# Nanobody recognition of a strand-and-loop surface on TATA-box binding protein

The target is TATA-box binding protein, possibly a single domain of it; this protein recognizes promoter DNA and helps start transcription. The binder is a 119-residue nanobody.

Target sequence: MRIREPKTTALIFVSGKMVVTGAKSEEQSKLAARKYARIIQKLGFPARFNEFKIQNIVGSCDVKFPIRLEGLACAHGHFSSYEPELFPGLIYRMVKPKIVLLIFVSGKIVLTGAKVREEIYQAFENIYPVLTDFRKT

Starting nanobody sequence: QVQLAETGGGLVQPGGARTLSCAASESLSRFPFLGWYRQAPGKPRELVAEIANSGGARYGDSLKGRFTISRDNAANTVNLQMNNLAPEDTALYYCNALRVIRLGPFEYWGQGTQVTVSS

Co-folded model of the target and the binder:
Amino acid sequence: MRIREPKTTALIFVSGKMVVTGAKSEEQSKLAARKYARIIQKLGFPARFNEFKIQNIVGSCDVKFPIRLEGLACAHGHFSSYEPELFPGLIYRMVKPKIVLLIFVSGKIVLTGAKVREEIYQAFENIYPVLTDFRKT
Amino acid sequence: QVQLAETGGGLVQPGGARTLSCAASESLSRFPFLGWYRQAPGKPRELVAEIANSGGARYGDSLKGRFTISRDNAANTVNLQMNNLAPEDTALYYCNALRVIRLGPFEYWGQGTQVTVSS
Repeated sequence: MRIREPKTTALIFVSGKMVVTGAKSEEQSKLAARKYARIIQKLGFPARFNEFKIQNIVGSCDVKFPIRLEGLACAHGHFSSYEPELFPGLIYRMVKPKIVLLIFVSGKIVLTGAKVREEIYQAFENIYPVLTDFRKT
Repeated sequence: QVQLAETGGGLVQPGGARTLSCAASESLSRFPFLGWYRQAPGKPRELVAEIANSGGARYGDSLKGRFTISRDNAANTVNLQMNNLAPEDTALYYCNALRVIRLGPFEYWGQGTQVTVSS
């Protein structure tokens, strides 16, 4: 399910829980969740807006250089999962902050699993030196 | 829905050893990271050990090399070997699995198995 303003996507589970993704702020996420609940009510289902929690904030950026993913995975094996047959990027599990990073050969980076925006910025600051160490020449 | 089941808990004497095992309802090879966490009464849940698909492992700061995580793909289990157990290791131990779906992390948890260290 998708709405245009704010532009978001809703994932609806058998349990009746709903996860809203794609919002740019907490207020937009809450607004979108209320719009989705109202749509479900209009379809005749007993829906209500009981609890709102930010479950996941996603950031993305492009460091503008390619990355040697096999080298990174080897050197940082404690934090890295690189199985290109299953997922084309390296999955990096950062401890502080607790963030999952998706690192691609192209230099595109997705930072996910944050509860506040500051975690995204800190995770990027922490990973940037690692990315430069494995720049593909 | 992924289901995780822990076994191997119980009473153990100080200095003793124990192996915890976690089985999953689907192939553990689908999870980039598998781990063990623990929670003592009145304390937050903390990392004990985590193992990546590559076999690389990391451990909580307080464990001092006494615990080892391993993955057994043939048995479809993730195991935690605990040695030289002490009363502070008394906790409910949880199996954890992480998967990435639509660029978001999803974590799955077992019900937990109690480990109690007492003389």

## The site and the starting interface

Residues are numbered sequentially along each chain as shown, not by an antibody scheme. These structures and binding outcomes are all computed predictions; none has been measured.

The target site combines strands and loops. The strands offer a greasy patch (I91, V100, L102, F104) with T112 and the positively charged R93. Around it run a loop from G77 to E83, a second loop with L86 and F87, and a third with V95, K96 and K98.

In the starting model, all three CDRs of the nanobody take part. In CDR1, P32 rests on I91, while F33 lies against F79, S80, S81 and R93. In CDR2, E50 forms a salt bridge with R93, and R58 covers F79 and V95 with its positive charge close to that of R93. In CDR3, V100 meets I91 and L102, P105 meets V100, T112 and G113, and E107 pairs with K98. Each candidate below is built from the parent, meaning the best design so far.

## The CDR1 aromatic and the end of CDR3

The first candidate carries F33I. In the parent, F33 of CDR1 contacts target residues F79, S80, S81 and R93. Binding to the target under F33I is predicted to be severely impaired, and the parent stays. The model finds no dependable placement for I33. A likely reason is that isoleucine, though greasy, lacks the flat aromatic ring of phenylalanine.

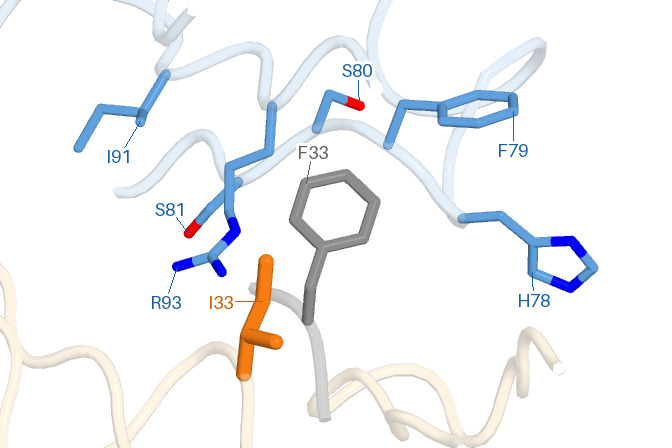
Close-up of F33I, with the old side chain in gray, the new one in orange and target residues H78, F79, S80, S81, I91 and R93 in blue. Here and below, any dashes link polar atoms that lie close in one sampled model; the text follows the consensus of the predictions, so the two can differ.

The next candidate carries F106M, near the end of CDR3. The parent's F106 only grazes F13 of the target. F106M on the binder: predicted binding down vs. the parent, which is kept. M106 has no reliably modelled position. So slight a contact in the parent does not explain the loss.

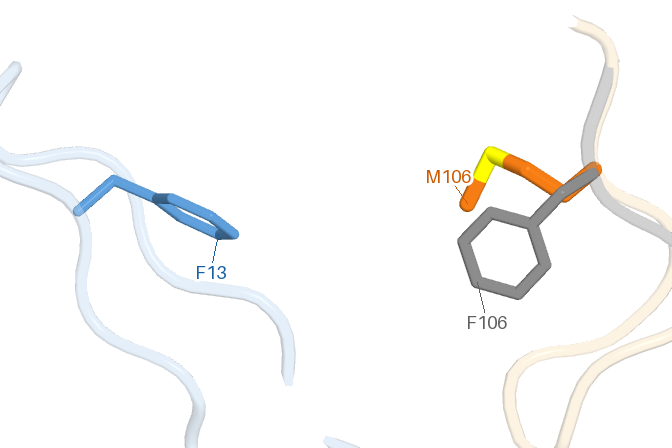
Close-up of F106M beside target residue F13.

Another candidate pairs two mutations, F33Y/R58Y. F33 has the contacts described above; R58, in CDR2, lies over F79 and V95 of the target, near the like charge of R93. With F33Y/R58Y in place, the binder is predicted to underperform the parent by a wide margin, so neither mutation is carried forward. Neither tyrosine is placed with confidence. Because the two changes arrive together, the loss cannot be assigned to either.

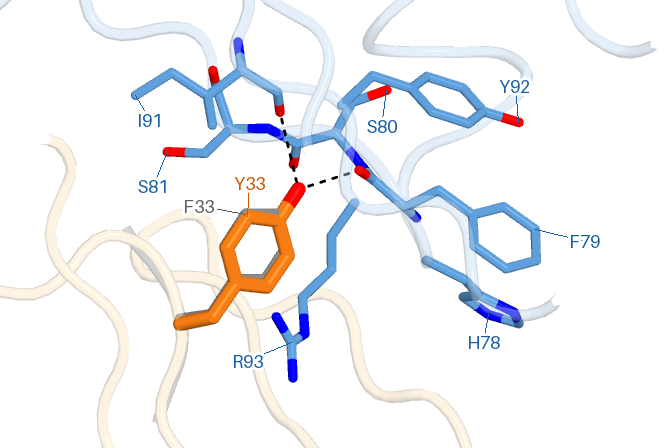
Close-up of F33Y, drawn with target residues H78, F79, S80, S81, I91, Y92 and R93.

## CDR2 along the G77–E83 loop, with CDR3 alongside

R58H changes the same CDR2 position alone. The old arginine contacts F79 and V95 and sits close to the target's R93. The R58H variant is built from the parent; toward the target, it is predicted to be much the stronger binder, and it becomes the new parent. H58 keeps F79 and V95 and adds a hydrogen bond to the backbone of H78. Elsewhere, the binder's Y37 loses its hydrogen bond to R93, and L98 loses its contact with R93. The gain probably owes something to removing a full positive charge from beside R93.

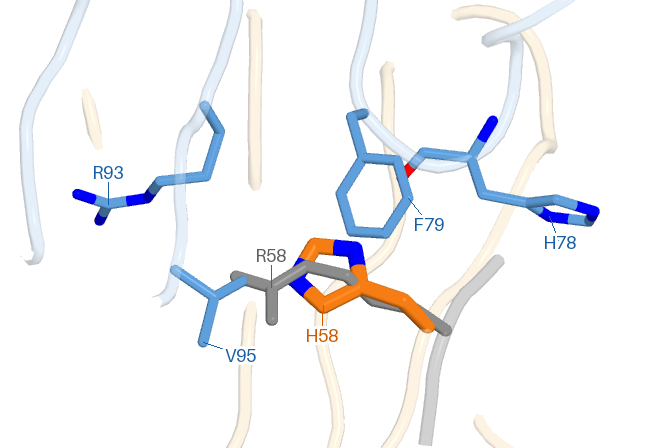
Close-up of R58H, drawn with target residues H78, F79, R93 and V95.

The next candidate combines S54N in CDR2 with P105V in CDR3. In the current parent, S54 makes only light contact with the target's G77 and S80, while P105 lies against V100, T112 and G113. Binding to the target under S54N/P105V is predicted to be improved, and both mutations are carried forward. N54 hydrogen-bonds to the backbone of G77. V105 keeps V100 and T112, exchanges G113 for L102, and the neighbouring L103 now meets F104. Asparagine's longer polar side chain and valine's greasy one both suit their surroundings, but the shares of the gain cannot be separated.

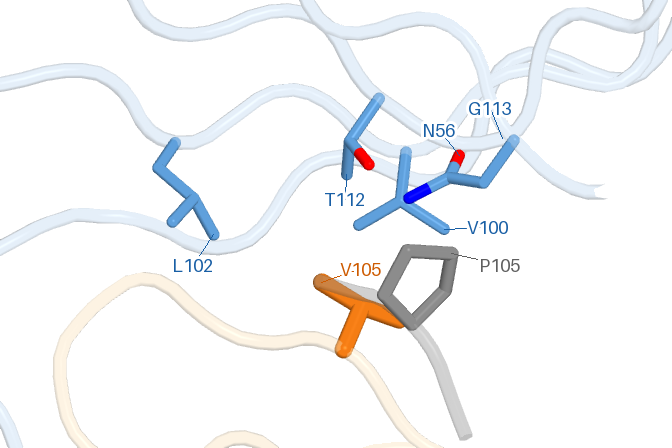
Close-up of P105V, drawn with target residues N56, V100, L102, T112 and G113.

A57P also falls in CDR2. The parent's A57 hydrogen-bonds to the target's H78 through its own backbone. A57P on the binder: predicted binding down vs. the parent, which is kept. P57 retains that bond, and new contacts appear: Y37 bonds to R93, N54 touches E83, and G56 pairs backbone to backbone with G77. In exchange, N53 loses its hydrogen bond to S81, and N54 loses the one to the backbone of G77. Proline's rigid ring may disturb how these neighbours sit.

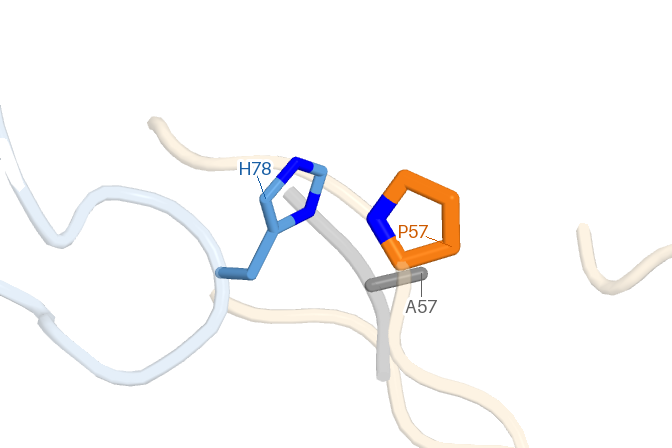
Close-up of A57P beside target residue H78.

N53S lies a few residues earlier in the same loop. The parent's N53 hydrogen-bonds to S81 and E83 of the target and also rests against E83. With N53S in place, the binder is predicted to outbind the parent, so S53 is carried forward. S53 keeps the hydrogen bond to S81 and gives up E83 altogether. Fewer contacts accompany a better prediction here, so the contacts alone do not explain the gain.

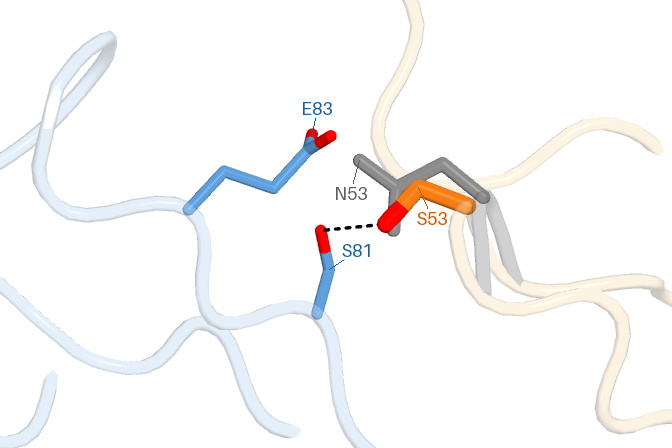
Close-up of N53S, drawn with target residues S81 and E83.

## CDR3 over the strands, and CDR1 beside it

L103Q changes a CDR3 residue that, in the parent, lies against the target's F104. The L103Q variant is built from the parent; toward the target, it is predicted to be neither stronger nor weaker, and the parent is retained. Q103 has no steady contact with the target, while V105 gains L102. That new greasy contact may offset the lost one.

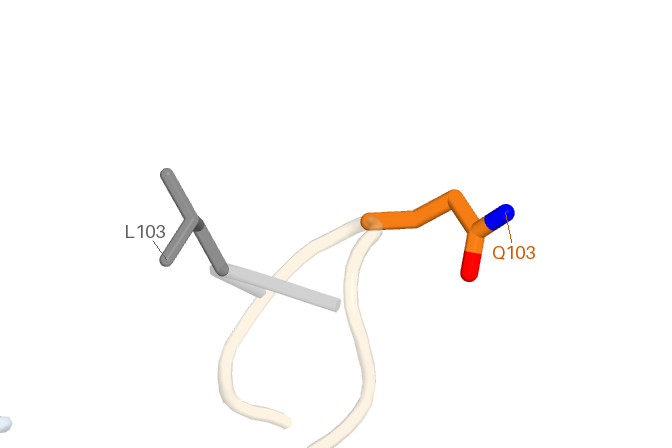
Close-up of L103Q, with the parent binder laid onto the new pose and no target residue close enough to be drawn.

The next candidate joins F33H in CDR1 to V105R in CDR3. In the parent, F33 now reaches I91 as well as F79, S80, S81 and R93, and V105 covers V100 and T112. Binding to the target under F33H/V105R is predicted to be severely impaired, and the parent stays. Neither new side chain has a trustworthy placement. Arginine puts a charge where valine met a greasy residue, but the joint test cannot say which mutation does the harm.

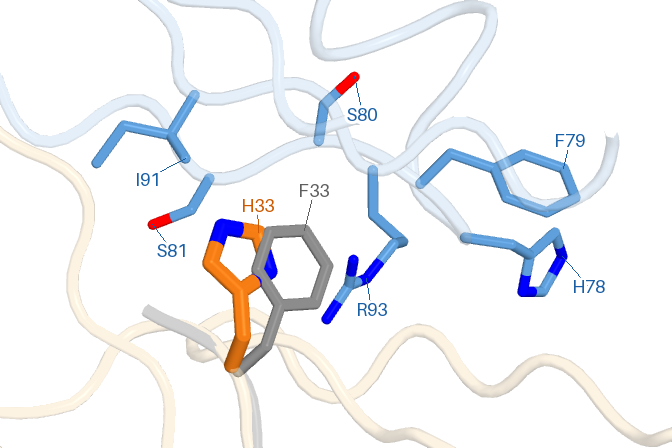
Close-up of F33H, laid onto the parent's pose, with target residues H78, F79, S80, S81, I91 and R93.

## Position 58 and the CDR1–CDR2 floor

H58R places arginine at position 58 in the current parent, where H58 hydrogen-bonds to the backbone of H78 and contacts F79 and R93. H58R on the binder: predicted binding down vs. the parent, and H58 stays. R58 still covers F79, but the bond to H78 is gone and its charge again lies near that of R93. L98 gains contact with R93, whereas Y37 leaves K98 and D61 loses its salt bridge with K96. Repulsion between like charges is a plausible cause, in keeping with the earlier exchange at this position.

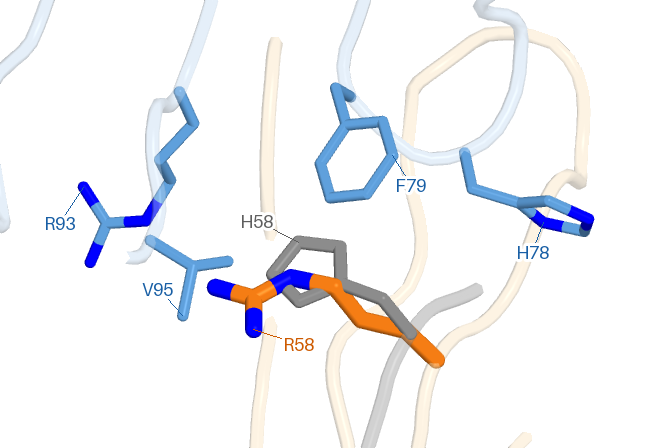
Close-up of H58R, drawn with target residues H78, F79, R93 and V95.

P32Y/A52L alters CDR1 and CDR2 together. The parent's P32 rests on I91 of the target, and the small A52 makes only faint contact with G77 and S80. With P32Y/A52L in place, the binder is predicted to underperform the parent by a wide margin, so neither mutation is adopted. No dependable position emerges for Y32 or L52. Both side chains are larger than those they replace, so crowding is possible at either site, and this candidate cannot tell them apart.

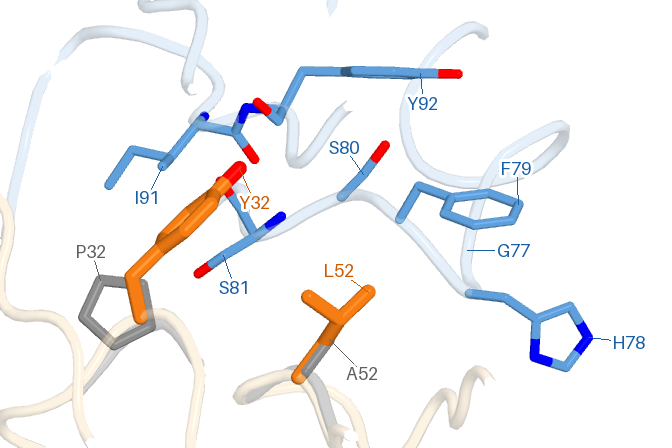
Close-up of P32Y/A52L, laid onto the parent's pose, with target residues G77, H78, F79, S80, S81, I91 and Y92.

F33L returns to CDR1 as a single change. F33 contacts F79, S80, S81, I91 and R93 in the parent. The F33L variant is built from the parent; toward the target, it is predicted to be much the weaker binder, and F33 remains. L33 has no confidently modelled position. Like isoleucine, leucine is greasy but not aromatic, which may be what matters.

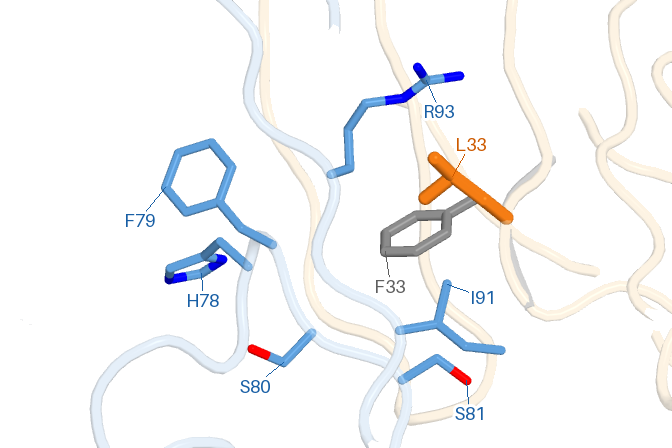
Close-up of F33L, laid onto the parent's pose, with target residues H78, F79, S80, S81, I91 and R93.

## Around R93 and the rim of CDR2

E50Y replaces the CDR2 glutamate that contacts the target's R93 and forms a salt bridge with it. Binding to the target under E50Y is predicted to be severely impaired, and E50 is kept. Y50 touches R93 and V95 and hydrogen-bonds to the backbone of R93. The binder's Y37 and N96 also bond to R93, and L98 touches it. However, Y37 leaves K98, and H58 loses both its bond to the backbone of H78 and its contact with R93. Losing the negative charge opposite R93 is the likeliest reason, despite the added contacts.

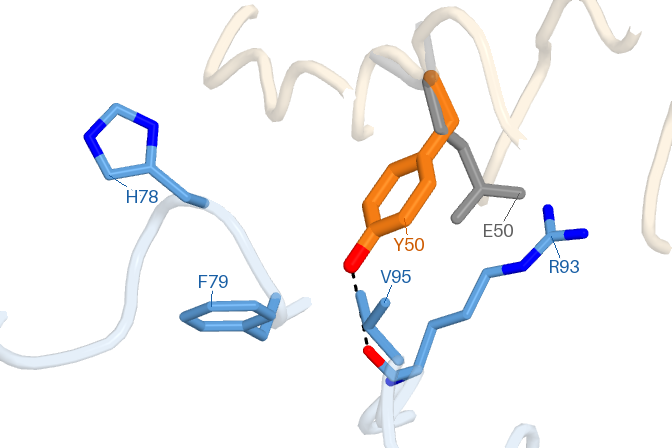
Close-up of E50Y, drawn with target residues H78, F79, R93 and V95.

A52T tests the floor of CDR2 alone; the parent's A52 lightly touches G77 and S80. A52T on the binder: predicted binding far down vs. the parent, which stays unchanged. T52 makes a fuller contact with S80, and both Y37 and L98 gain R93. Yet N54 loses its hydrogen bond to the backbone of G77, and H58 loses R93. Threonine is bulkier than alanine, so it may push the loop out of place.

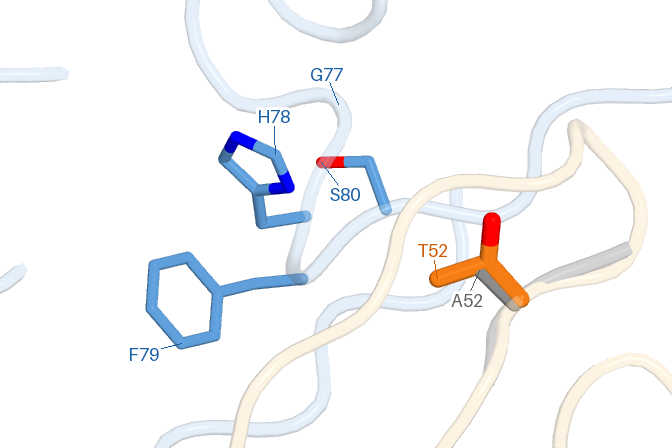
Close-up of A52T, drawn with target residues G77, H78, F79 and S80.

P32Q tests the CDR1 proline alone; in the parent, it rests on I91. With P32Q in place, the binder is predicted to underperform the parent, so P32 is retained. Q32 touches S81 as well as I91, but H58 loses its contact with R93. A polar side chain is probably a poorer partner for the greasy I91.

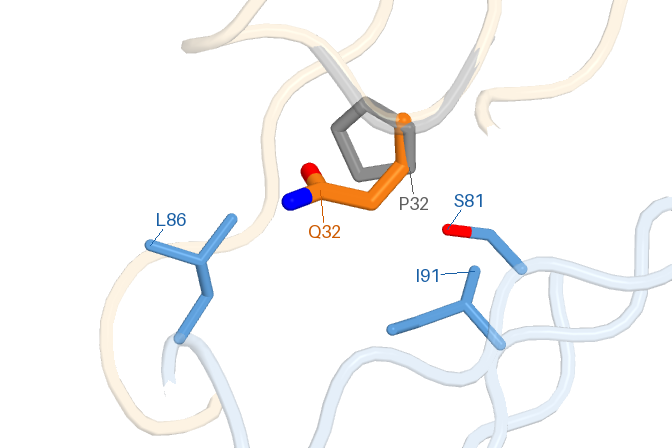
Close-up of P32Q, drawn with target residues S81, L86 and I91.

G56H adds a side chain at a CDR2 glycine that only brushes G77 and H78 of the target. The G56H variant is built from the parent; toward the target, it is predicted to be the weaker binder, and G56 stays. H56 lies more fully against G77 and H78, and Y37 bonds to R93, but H58 loses R93 and D61 loses its salt bridge with K96. The extra bulk may cost more than its local contacts return.

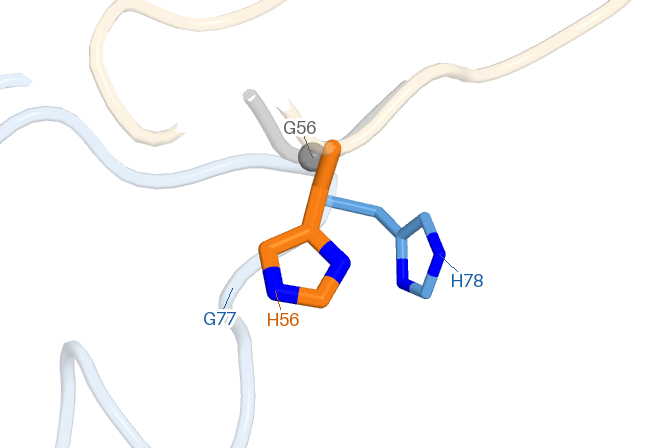
Close-up of G56H, drawn with target residues G77 and H78.

## The CDR3 tip and the CDR1 centre

R102K/L103I changes two adjacent CDR3 residues. In the parent, R102 barely reaches F87 of the target, while L103 lies against F104. Binding to the target under R102K/L103I is predicted to be preserved, with no gain that would replace the parent. K102 keeps the faint touch on F87, I103 shifts to a light one on L102, and V105 gains L102. Both exchanges are conservative, in charge and in greasiness respectively, which fits the level result.

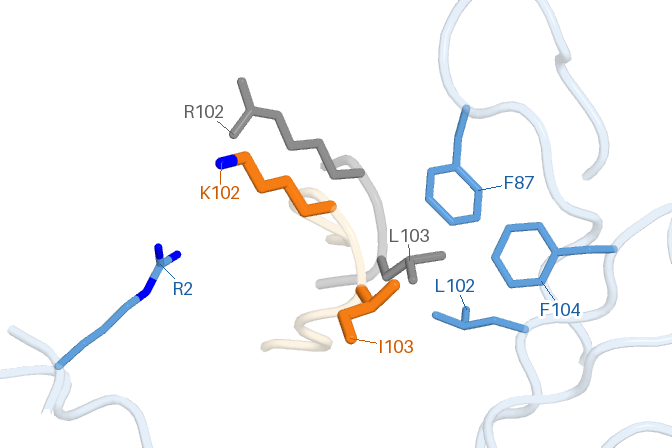
Close-up of R102K/L103I, drawn with target residues R2, F87, L102 and F104.

F33Q places a polar side chain at the CDR1 position that contacts F79, S80, S81, I91 and R93. F33Q on the binder: predicted binding far down vs. the parent, so F33 stays. Q33 cannot be placed with confidence. Glutamine has neither the ring nor the greasy character of phenylalanine, a likely handicap beside F79 and I91.

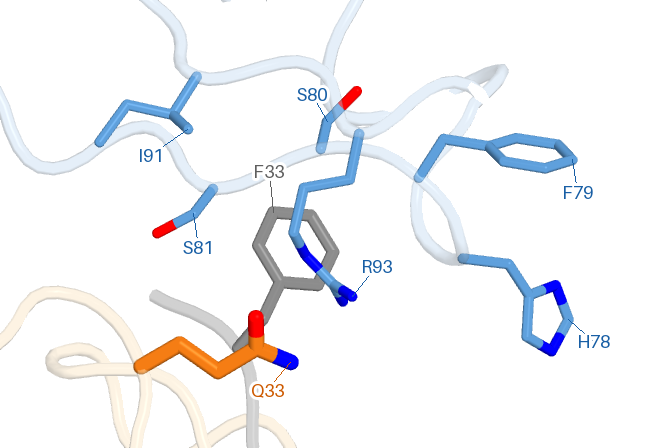
Close-up of F33Q, laid out with target residues H78, F79, S80, S81, I91 and R93.

## The final design

The best design overall carries R58H, S54N, P105V and N53S, and is predicted to bind far better than the starting nanobody.

Final nanobody sequence: QVQLAETGGGLVQPGGARTLSCAASESLSRFPFLGWYRQAPGKPRELVAEIASNGGAHYGDSLKGRFTISRDNAANTVNLQMNNLAPEDTALYYCNALRVIRLGVFEYWGQGTQVTVSS

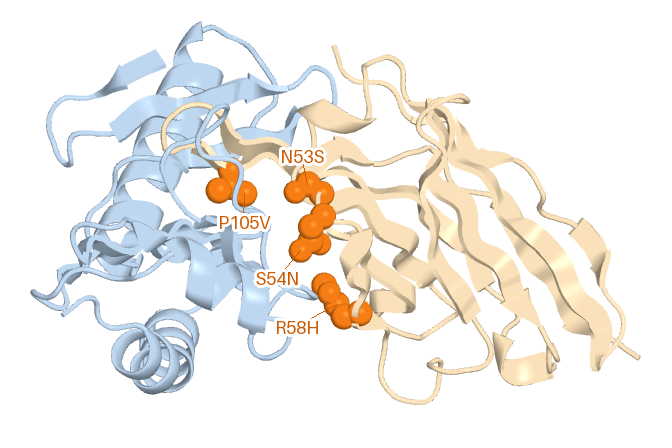
The whole final complex, with the target in pale blue, the binder in pale orange and the side chains that differ from the start as orange spheres.

## What this target wants from a binder

The predictions favor an aromatic anchor in CDR1: phenylalanine at 33, set among F79, S80, S81, I91 and R93. Isoleucine, leucine and glutamine each fail alone by a wide margin. Tyrosine and histidine were tried only alongside other mutations, so their own effects remain open. Next to it, proline at 32 suits I91 better than glutamine does.

R93 calls for negative charge. E50 answers it directly, and in the final model E107 pairs with R93 too. Position 58 favors histidine over arginine, which brings like charge close to R93. New contacts with R93 do not by themselves signal a better binder, since several weaker candidates gain them.

Along the G77–E83 loop, the predictions favor small residues at 52 and 56, and alanine over proline at 57. Serine is preferred to asparagine at 53, for reasons the contacts leave unclear. N54 bonds to the backbone of G77 in the final model, but its benefit was tested only together with V105.

Over the strands, V105 gives a greasy match to V100, with the same caveat. Position 103 looks tolerant, as glutamine alone, or isoleucine alongside R102K, leaves the prediction level. F106 is best left as phenylalanine rather than methionine, even though it hardly meets the target. The main things to avoid are losing the ring at 33, losing the charge at 50, and adding bulk at the floor of CDR2.